Interviewer: What surface of the target, a putative transcriptional regulator from Actinomycetes, does this minibinder cover? Here are the starting sequences.

Target: MDETQGYCSVFHRAVELIGRRWNGPIIRALLDGADRFGEIRSRIPGLTDRLLAQRLRELEREGVVERASSATTVHYTLTTKGHSLAPVIESIAQWAAAWEPPGSTSSAQGRSAADSRRR

Binder: MFEGFSKEEKEEIEKLLQKAISKNLRKHEEATRIYKIIAKKEGGEEQEKALEKLRIMRKSLTRRIPYLYFLLQEVERSR

In silico complex, binder last:
Amino acid sequence: MDETQGYCSVFHRAVELIGRRWNGPIIRALLDGADRFGEIRSRIPGLTDRLLAQRLRELEREGVVERASSATTVHYTLTTKGHSLAPVIESIAQWAAAWEPPGSTSSAQGRSAADSRRR
Amino acid sequence: MFEGFSKEEKEEIEKLLQKAISKNLRKHEEATRIYKIIAKKEGGEEQEKALEKLRIMRKSLTRRIPYLYFLLQEVERSR
Repeated sequence: MDETQGYCSVFHRAVELIGRRWNGPIIRALLDGADRFGEIRSRIPGLTDRLLAQRLRELEREGVVERASSATTVHYTLTTKGHSLAPVIESIAQWAAAWEPPGSTSSAQGRSAADSRRR
Repeated sequence: MFEGFSKEEKEEIEKLLQKAISKNLRKHEEATRIYKIIAKKEGGEEQEKALEKLRIMRKSLTRRIPYLYFLLQEVERSR
């Protein structure tokens, strides 16, 4: 069946957009003020140039990001639609903090022995 | 954060935050449009300085908007 009323196609697509690997971190980097390709990429460990380029094109097609450029530089900025994702991203972060203890991943754990107890 | 505020104070803060969010989104959209119009013209160093200032203003607006949304969520949660 087409999606039911409790799980409509609009909601499904929104969850797939936000939940696709790397999209959340990319949007968060943009919300934090990153606007250059290299700057965005440097904030997200493990993200390749090819994949970042692909995801930025996807986010442009979805109306979340737009590319703005001059003769000398290229920038990415959030649209009004993209900015409206700020409370969504924050809610995901709050939920993750409540259920994913600090020692589970990427916080400063990479520089201490305490991190090894979790890895 | 808002637990010590009266119901009337929370309602006023909520309305002001909603207005601030709308205003900052409009400013960002307008700055983006101005940027694109100016960027299509050929120009020298003066044009590039204007574009850079618009870019900086847009980044400032982008960082501000999530904080306004955060405060709005906090006041709504306290009701």

Designer: Two binder helices lie across the target's strands, loops and neighbouring helices. The first reaches target Glu66, His75, Thr77 and Thr80. The second runs from Thr72, past Asp35, Leu31 and His83, to Gln94. All structures and binding outcomes here are computed, not measured in a laboratory.

Interviewer: The first trial makes two binder edits, Gln18Lys and Phe70Tyr. Is that a predicted improvement or a regression?

Designer: Neither; it performs on par. Binder position 18, in the first helix, has no lasting target contact with either residue. Phe70, in the second, only grazes target Glu90, and tyrosine's added hydroxyl finds no steady partner. Binder Arg58 also stops resting against target Thr77. The starting design stays.

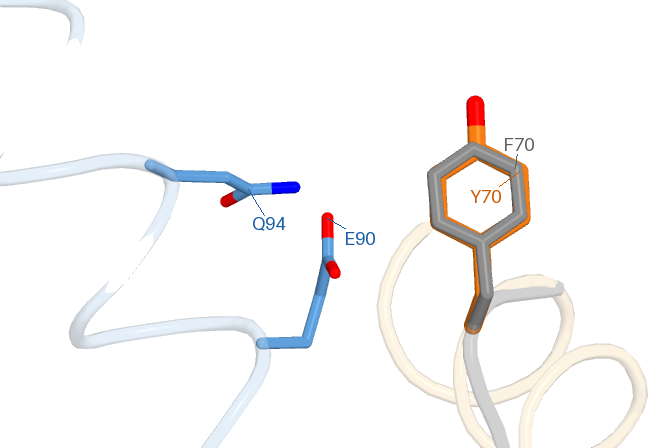
Phe70Tyr near target Glu90 and Gln94, with the old side chain gray, the new one orange and target residues blue. Throughout, dashed lines are the polar contacts of just the one model drawn; the discussion ignores those that don't recur across predictions.

Interviewer: Is predicted binding diminished by Arg58Lys with Glu74Asn?

Designer: No, it is greatly enhanced, and both edits carry forward. Binder Arg58 hydrogen-bonds to target Thr77; the shorter lysine still lies against Thr77 but bonds to His75. Along the same helix, binder Glu48 gains hydrogen bonds to target Ser70 and the Ala71 backbone, and binder Glu52 gains a salt bridge to target Arg36. Position 74 stays clear of the target. The helix may seat better, but neither edit can take the credit alone.

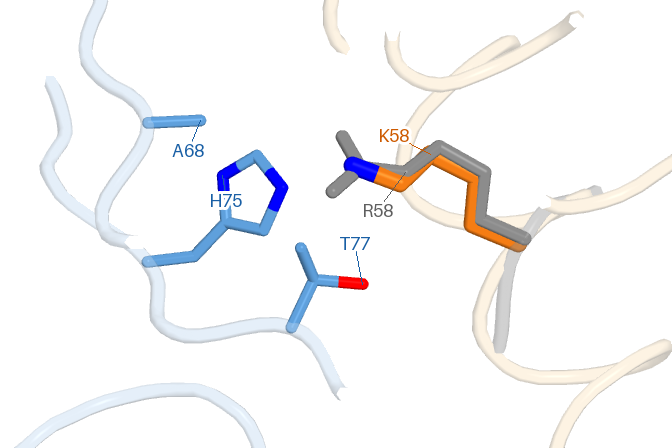
Arg58Lys beside target Ala68, His75 and Thr77.

Interviewer: Does Leu25Phe undermine the best design so far?

Designer: Yes, severely, in the prediction, so leucine stays. Binder Leu25, in the first helix, nestles against target Thr80 and His83. With phenylalanine, the binder has no reliable placement. Both are hydrophobic, so the likely trouble is shape: a broad, rigid ring may not fit where branched leucine does.

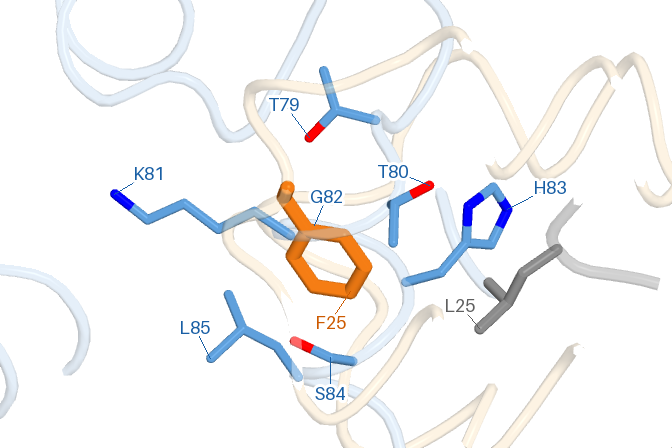
Leu25Phe laid onto the earlier design's pose, around target Thr80, His83 and Ser84.

Interviewer: Are Ser22Ala and Phe70Lys together an improvement or a regression?

Designer: A predicted improvement, and both are kept. Binder Phe70 merely brushes target Glu90 and Gln94, whereas lysine lies along Glu90 and forms a salt bridge with it. Position 22 makes no steady contact either way. Binder Glu29 gains a hydrogen bond to target Thr80, and binder Lys59 shifts its packing from target Asp35 to Gly33. The new charge pair is a plausible cause, though alanine could help by stabilizing the first helix.

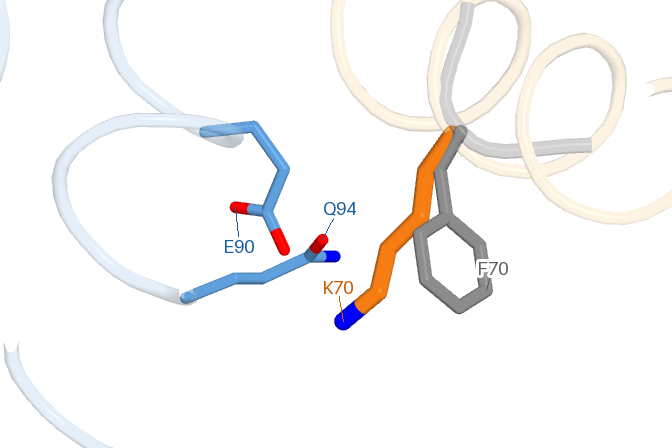
Phe70Lys near target Glu90 and Gln94.

Interviewer: Is binding diminished with Leu51Val and Arg55Lys?

Designer: Yes, predicted binding falls sharply, and both are dropped. In the binder's second helix, Leu51 skims target Ser70, while Arg55 forms a salt bridge with Asp35 and leans on His75, despite the like charge of Arg36 nearby. The variant cannot be placed with confidence. Lysine keeps the charge but lacks arginine's flat tip, and valine is shorter and less suited to helices than leucine. Either could matter.

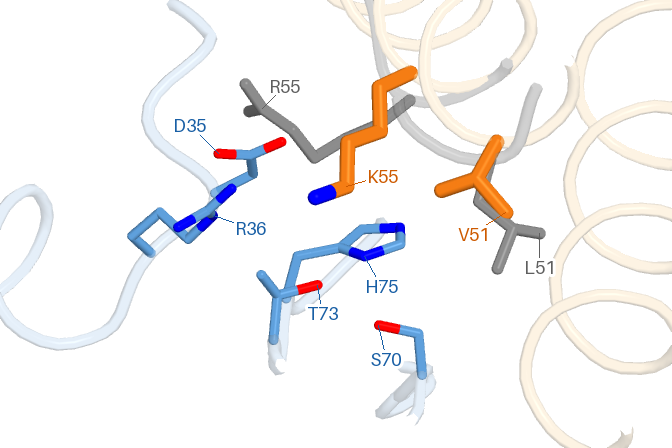
Arg55Lys and Leu51Val laid onto the earlier design's pose, near target Asp35, Arg36, Ser70 and His75.

Interviewer: Does Thr62Trp undermine what the design already does well?

Designer: Yes, by a large predicted margin, so threonine remains. Binder Thr62 sits mid-interface, touching target Leu31 and hydrogen-bonding to His83. Tryptophan leaves the binding arrangement uncertain. It removes the hydroxyl and probably demands more room than this spot offers.

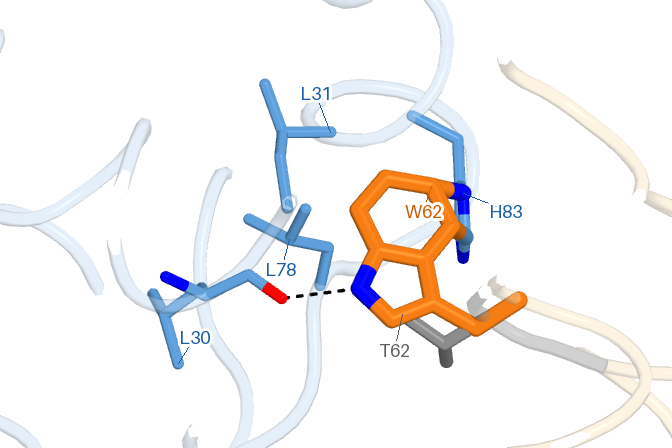
Thr62Trp among target Leu30, Leu31, Leu78 and His83.

Interviewer: How does Glu29Leu with Tyr35Asn compare, improvement or regression?

Designer: A large predicted regression, and neither is kept. In the binder's first helix, Glu29 hydrogen-bonds to target Thr80, and Tyr35 covers Ala68, Ser69 and His75. No dependable complex emerges for the variant. Leucine cannot make that bond, and asparagine offers much less surface than a ring, but this trial cannot separate the two losses.

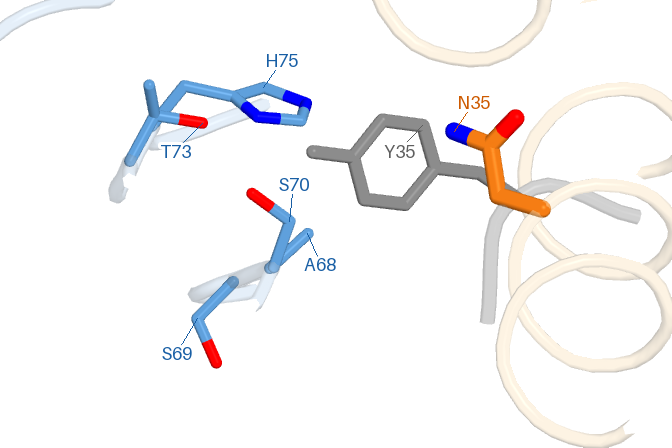
Tyr35Asn laid onto the earlier design's pose, near target Ala68, Ser69 and His75.

Interviewer: Do His28Tyr and Tyr35Ser diminish binding?

Designer: Yes, heavily, according to the prediction, and both are set aside. Binder His28 hydrogen-bonds to target Thr77 and sits against both it and His83. Tyrosine may be too long there, while serine at 35 would leave the patch around target Ala68 and His75 uncovered. The variant's position is too uncertain to show new contacts.

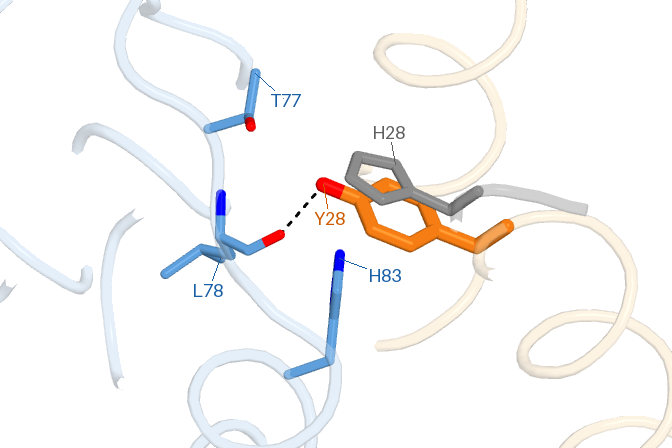
His28Tyr beside target Thr77, Leu78 and His83.

Interviewer: Does Lys59Arg undermine the best design so far?

Designer: No, it keeps pace in the prediction, though lysine stays. Both binder residues touch target Gly33 and form salt bridges with Asp35 and Glu39. Arginine adds a hydrogen bond to the Gly33 backbone but also approaches positively charged target Arg43, which may cancel the gain. This acidic patch seems to accept either side chain.

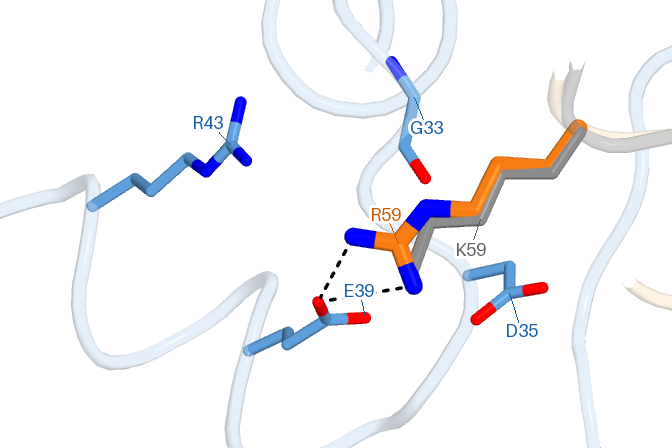
Lys59Arg with target Gly33, Asp35, Glu39 and Arg43.

Interviewer: Is His28Tyr paired with Tyr35Pro an improvement or a regression?

Designer: A steep predicted regression, so neither carries forward. Without a trustworthy placement, there is no sign of anything replacing binder His28's bond to target Thr77 or Tyr35's cover over Ala68, Ser69 and His75. Proline also lacks a backbone amide hydrogen and may disrupt the first helix. Still, neither position has been changed alone, so the blame cannot be divided.

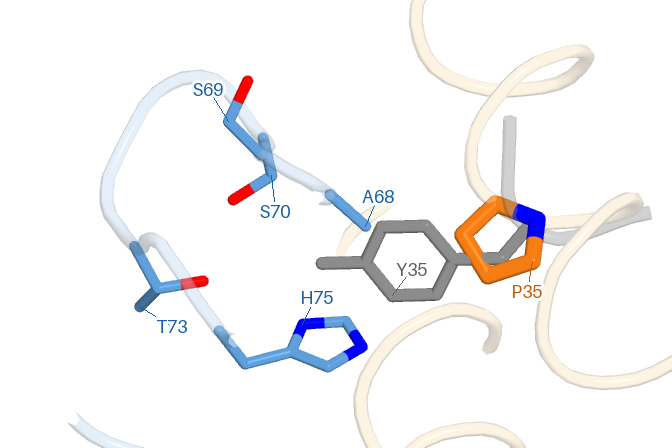
Tyr35Pro laid onto the earlier design's pose, near target Ala68, Ser69 and His75.

Interviewer: Is binding diminished in the variant with Glu48His and Thr62Tyr?

Designer: Yes, markedly, as modelled, and both are discarded. Binder Glu48 hydrogen-bonds to target Ser70, Thr72 and the Ala71 backbone; histidine only just reaches Thr72. Binder Tyr62 gives up threonine's Leu31 contact and His83 bond. Instead it presses against target Gly33, Thr77 and His83, bonding to Thr77 and the Leu78 backbone. Small contacts appear elsewhere too, yet new contacts need not mean a better fit. The lost loop bonds, the ring's bulk or both may be responsible.

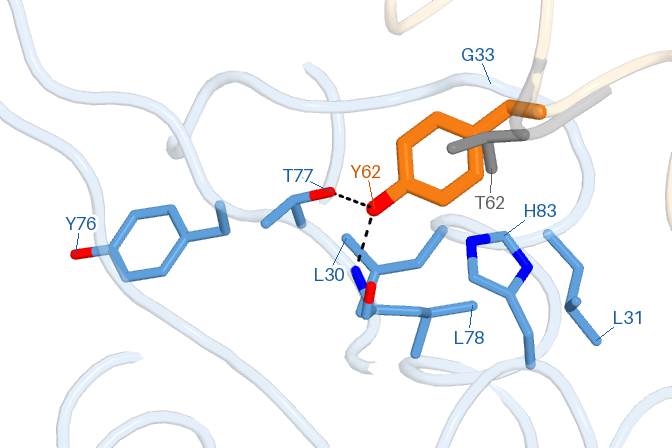
Thr62Tyr among target Leu31, Gly33, Thr77, Leu78 and His83.

Interviewer: Does Pro66Thr undermine what is already working?

Designer: No, it is predicted to build on it, and joins the best design so far. Binder Pro66 touches target Leu31 and Ala86. Threonine lets go of Ala86 but stays against Leu31 and hydrogen-bonds to its backbone. Further along, binder Tyr69 gains contact with target His83, and binder Gln73 meets Pro87 and bonds to its backbone. Removing a mid-helix proline may let this stretch settle against the target.

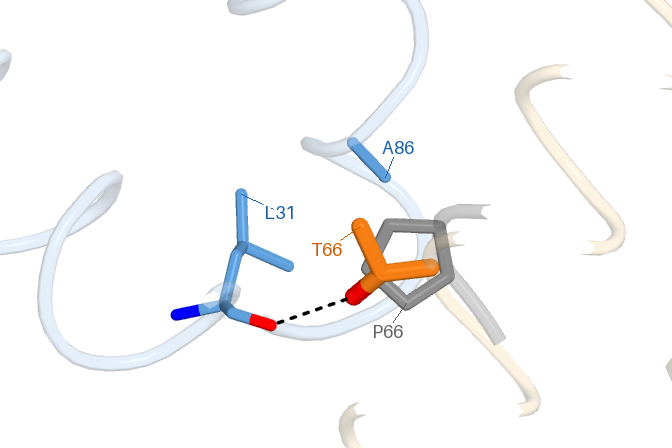
Pro66Thr beside target Leu31 and Ala86.

Interviewer: What about Glu29Leu by itself, improvement or regression?

Designer: A predicted regression, so glutamate stays. The binder's hydrogen bond to target Thr80 gives way to a glancing touch. Binder His28 also loses its packing against target Thr77, as does binder Tyr69 against His83. That polar bond seems to help seat the binder. The drop is milder than with Tyr35Asn included, hinting that Tyr35 matters too, although the rest of the design has since changed at position 66.

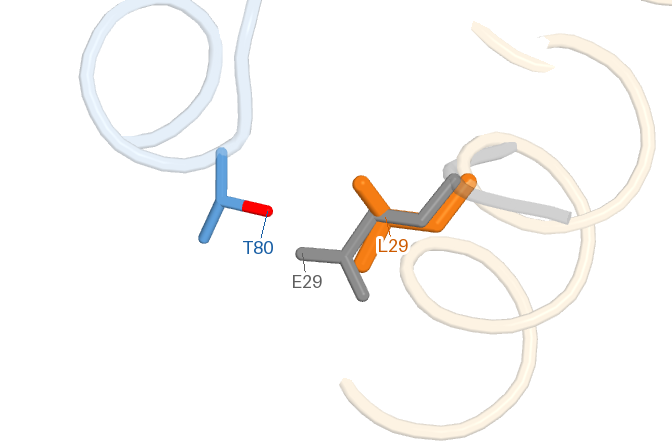
Glu29Leu next to target Thr80.

Interviewer: Does Arg55His diminish binding?

Designer: Yes, predicted binding is diminished, and arginine is retained. Histidine in the binder still touches target Asp35 and His75, hydrogen-bonds to Asp35 and Arg36, and avoids the like-charge pairing with Arg36. But the Asp35 salt bridge disappears, and binder Glu48 no longer rests against target Thr72. Arginine's charge and reach together appear worth the nearby repulsion.

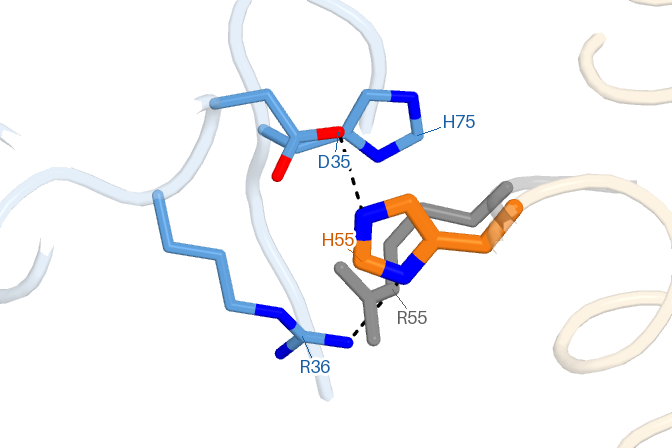
Arg55His with target Asp35, Arg36 and His75.

Interviewer: Does Arg77Lys undermine the design?

Designer: No, its computed binding keeps pace, and the design stays unchanged. Near the binder's C-terminus, Arg77 hydrogen-bonds to target Ser91 and Gln94. Lysine keeps only the Gln94 bond, which suggests the one to Ser91 adds little at this edge of the interface.

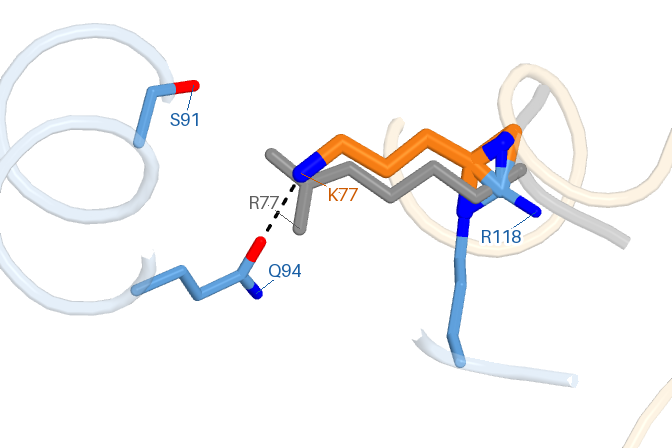
Arg77Lys near target Ser91, Gln94 and Arg118.

Interviewer: Are Lys59His and Arg77Leu an improvement or a regression?

Designer: A regression in the prediction, and both are left behind. Binder His59 touches target Gly33 and bonds to its backbone, but loses lysine's salt bridges to Asp35 and Glu39. Binder Leu77 cannot bond to target Ser91 or Gln94 and scarcely meets the latter. Binder His28 also loses packing against target Thr77. Both positions tolerate swapping lysine and arginine, so losing a long, charged side chain at either could explain this.

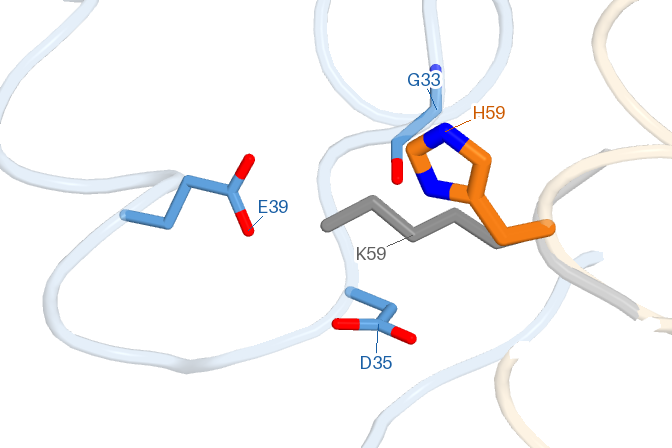
Lys59His near target Gly33, Asp35 and Glu39.

Interviewer: Is binding diminished by Lys59Asn with Tyr69Gly?

Designer: Yes, the predicted loss is large, and neither is adopted. The variant finds no convincing position on the target. Neutral asparagine cannot replace binder Lys59's salt bridges to target Asp35 and Glu39. Glycine removes the ring that spans target His83, Ser84, Ala86 and Pro87, and may loosen the binder's second helix. Both edits could contribute.

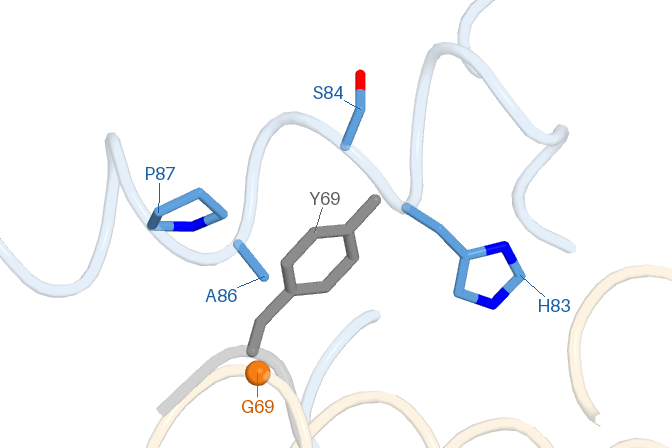
Tyr69Gly laid onto the earlier design's pose, facing target His83, Ser84, Ala86 and Pro87.

Interviewer: Does Tyr69Met undermine the best design so far?

Designer: Yes, it is predicted to bind less well, so tyrosine stays. The binder's methionine touches the same target residues, His83, Ser84, Ala86 and Pro87, so the contacts alone don't explain the drop. A flat, rigid ring may simply cover that helix face better than a flexible chain.

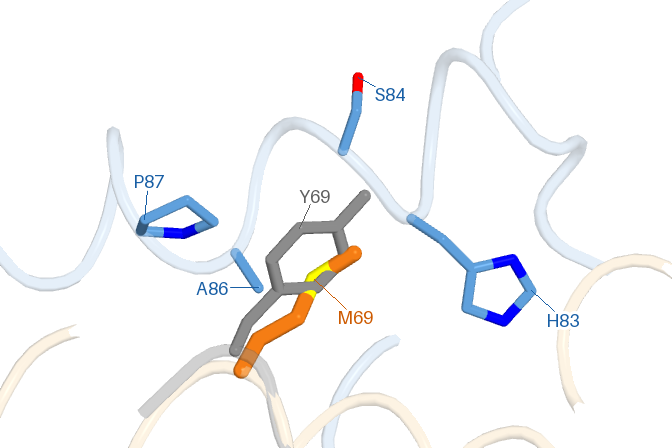
Tyr69Met against target His83, Ser84, Ala86 and Pro87.

Interviewer: Which design comes out best overall?

Designer: The one carrying Ser22Ala, Arg58Lys, Pro66Thr, Phe70Lys and Glu74Asn. It is predicted to bind far better than the start, with a confidently modelled interface.

Final binder: MFEGFSKEEKEEIEKLLQKAIAKNLRKHEEATRIYKIIAKKEGGEEQEKALEKLRIMKKSLTRRITYLYKLLQNVERSR

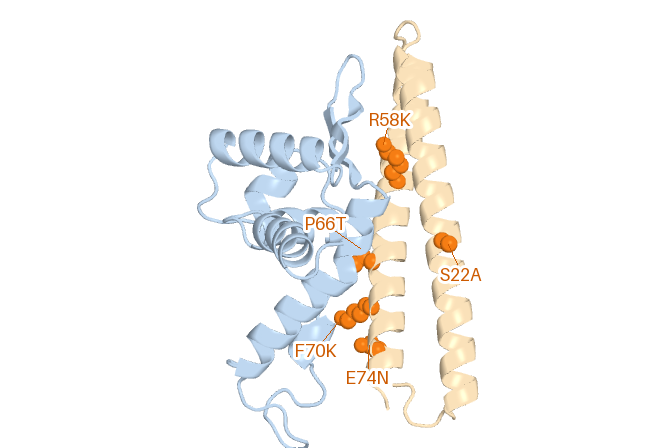
The whole final complex, with the target pale blue, the binder pale orange and side chains that differ from the start as orange spheres.

Interviewer: So what does this target want from a binder?

Designer: The predictions favor modest side chains at the centre: binder Leu25 against target Thr80 and His83, and threonines at 62 and 66 that combine packing with hydrogen bonds around target Leu31 and His83. They favor binder Tyr69 over the target helix at Pro87, and Glu29 bonding to target Thr80.

For the target's acidic residues, they favor long, positive side chains: arginine at binder 55 for Asp35, lysine or arginine at 59 for Asp35 and Glu39, and lysine at 70 for Glu90. Either suits 77, near target Gln94. Binder His28, Tyr35, Glu48 and Lys58, along the target's strands and loop, look worth keeping, though the evidence for them, as for Lys70, comes from paired edits.

The predictions argue against large rings at binder 25 or 62, proline at 66, and trading charge pairs or hydrogen bonds for side chains that merely touch the target.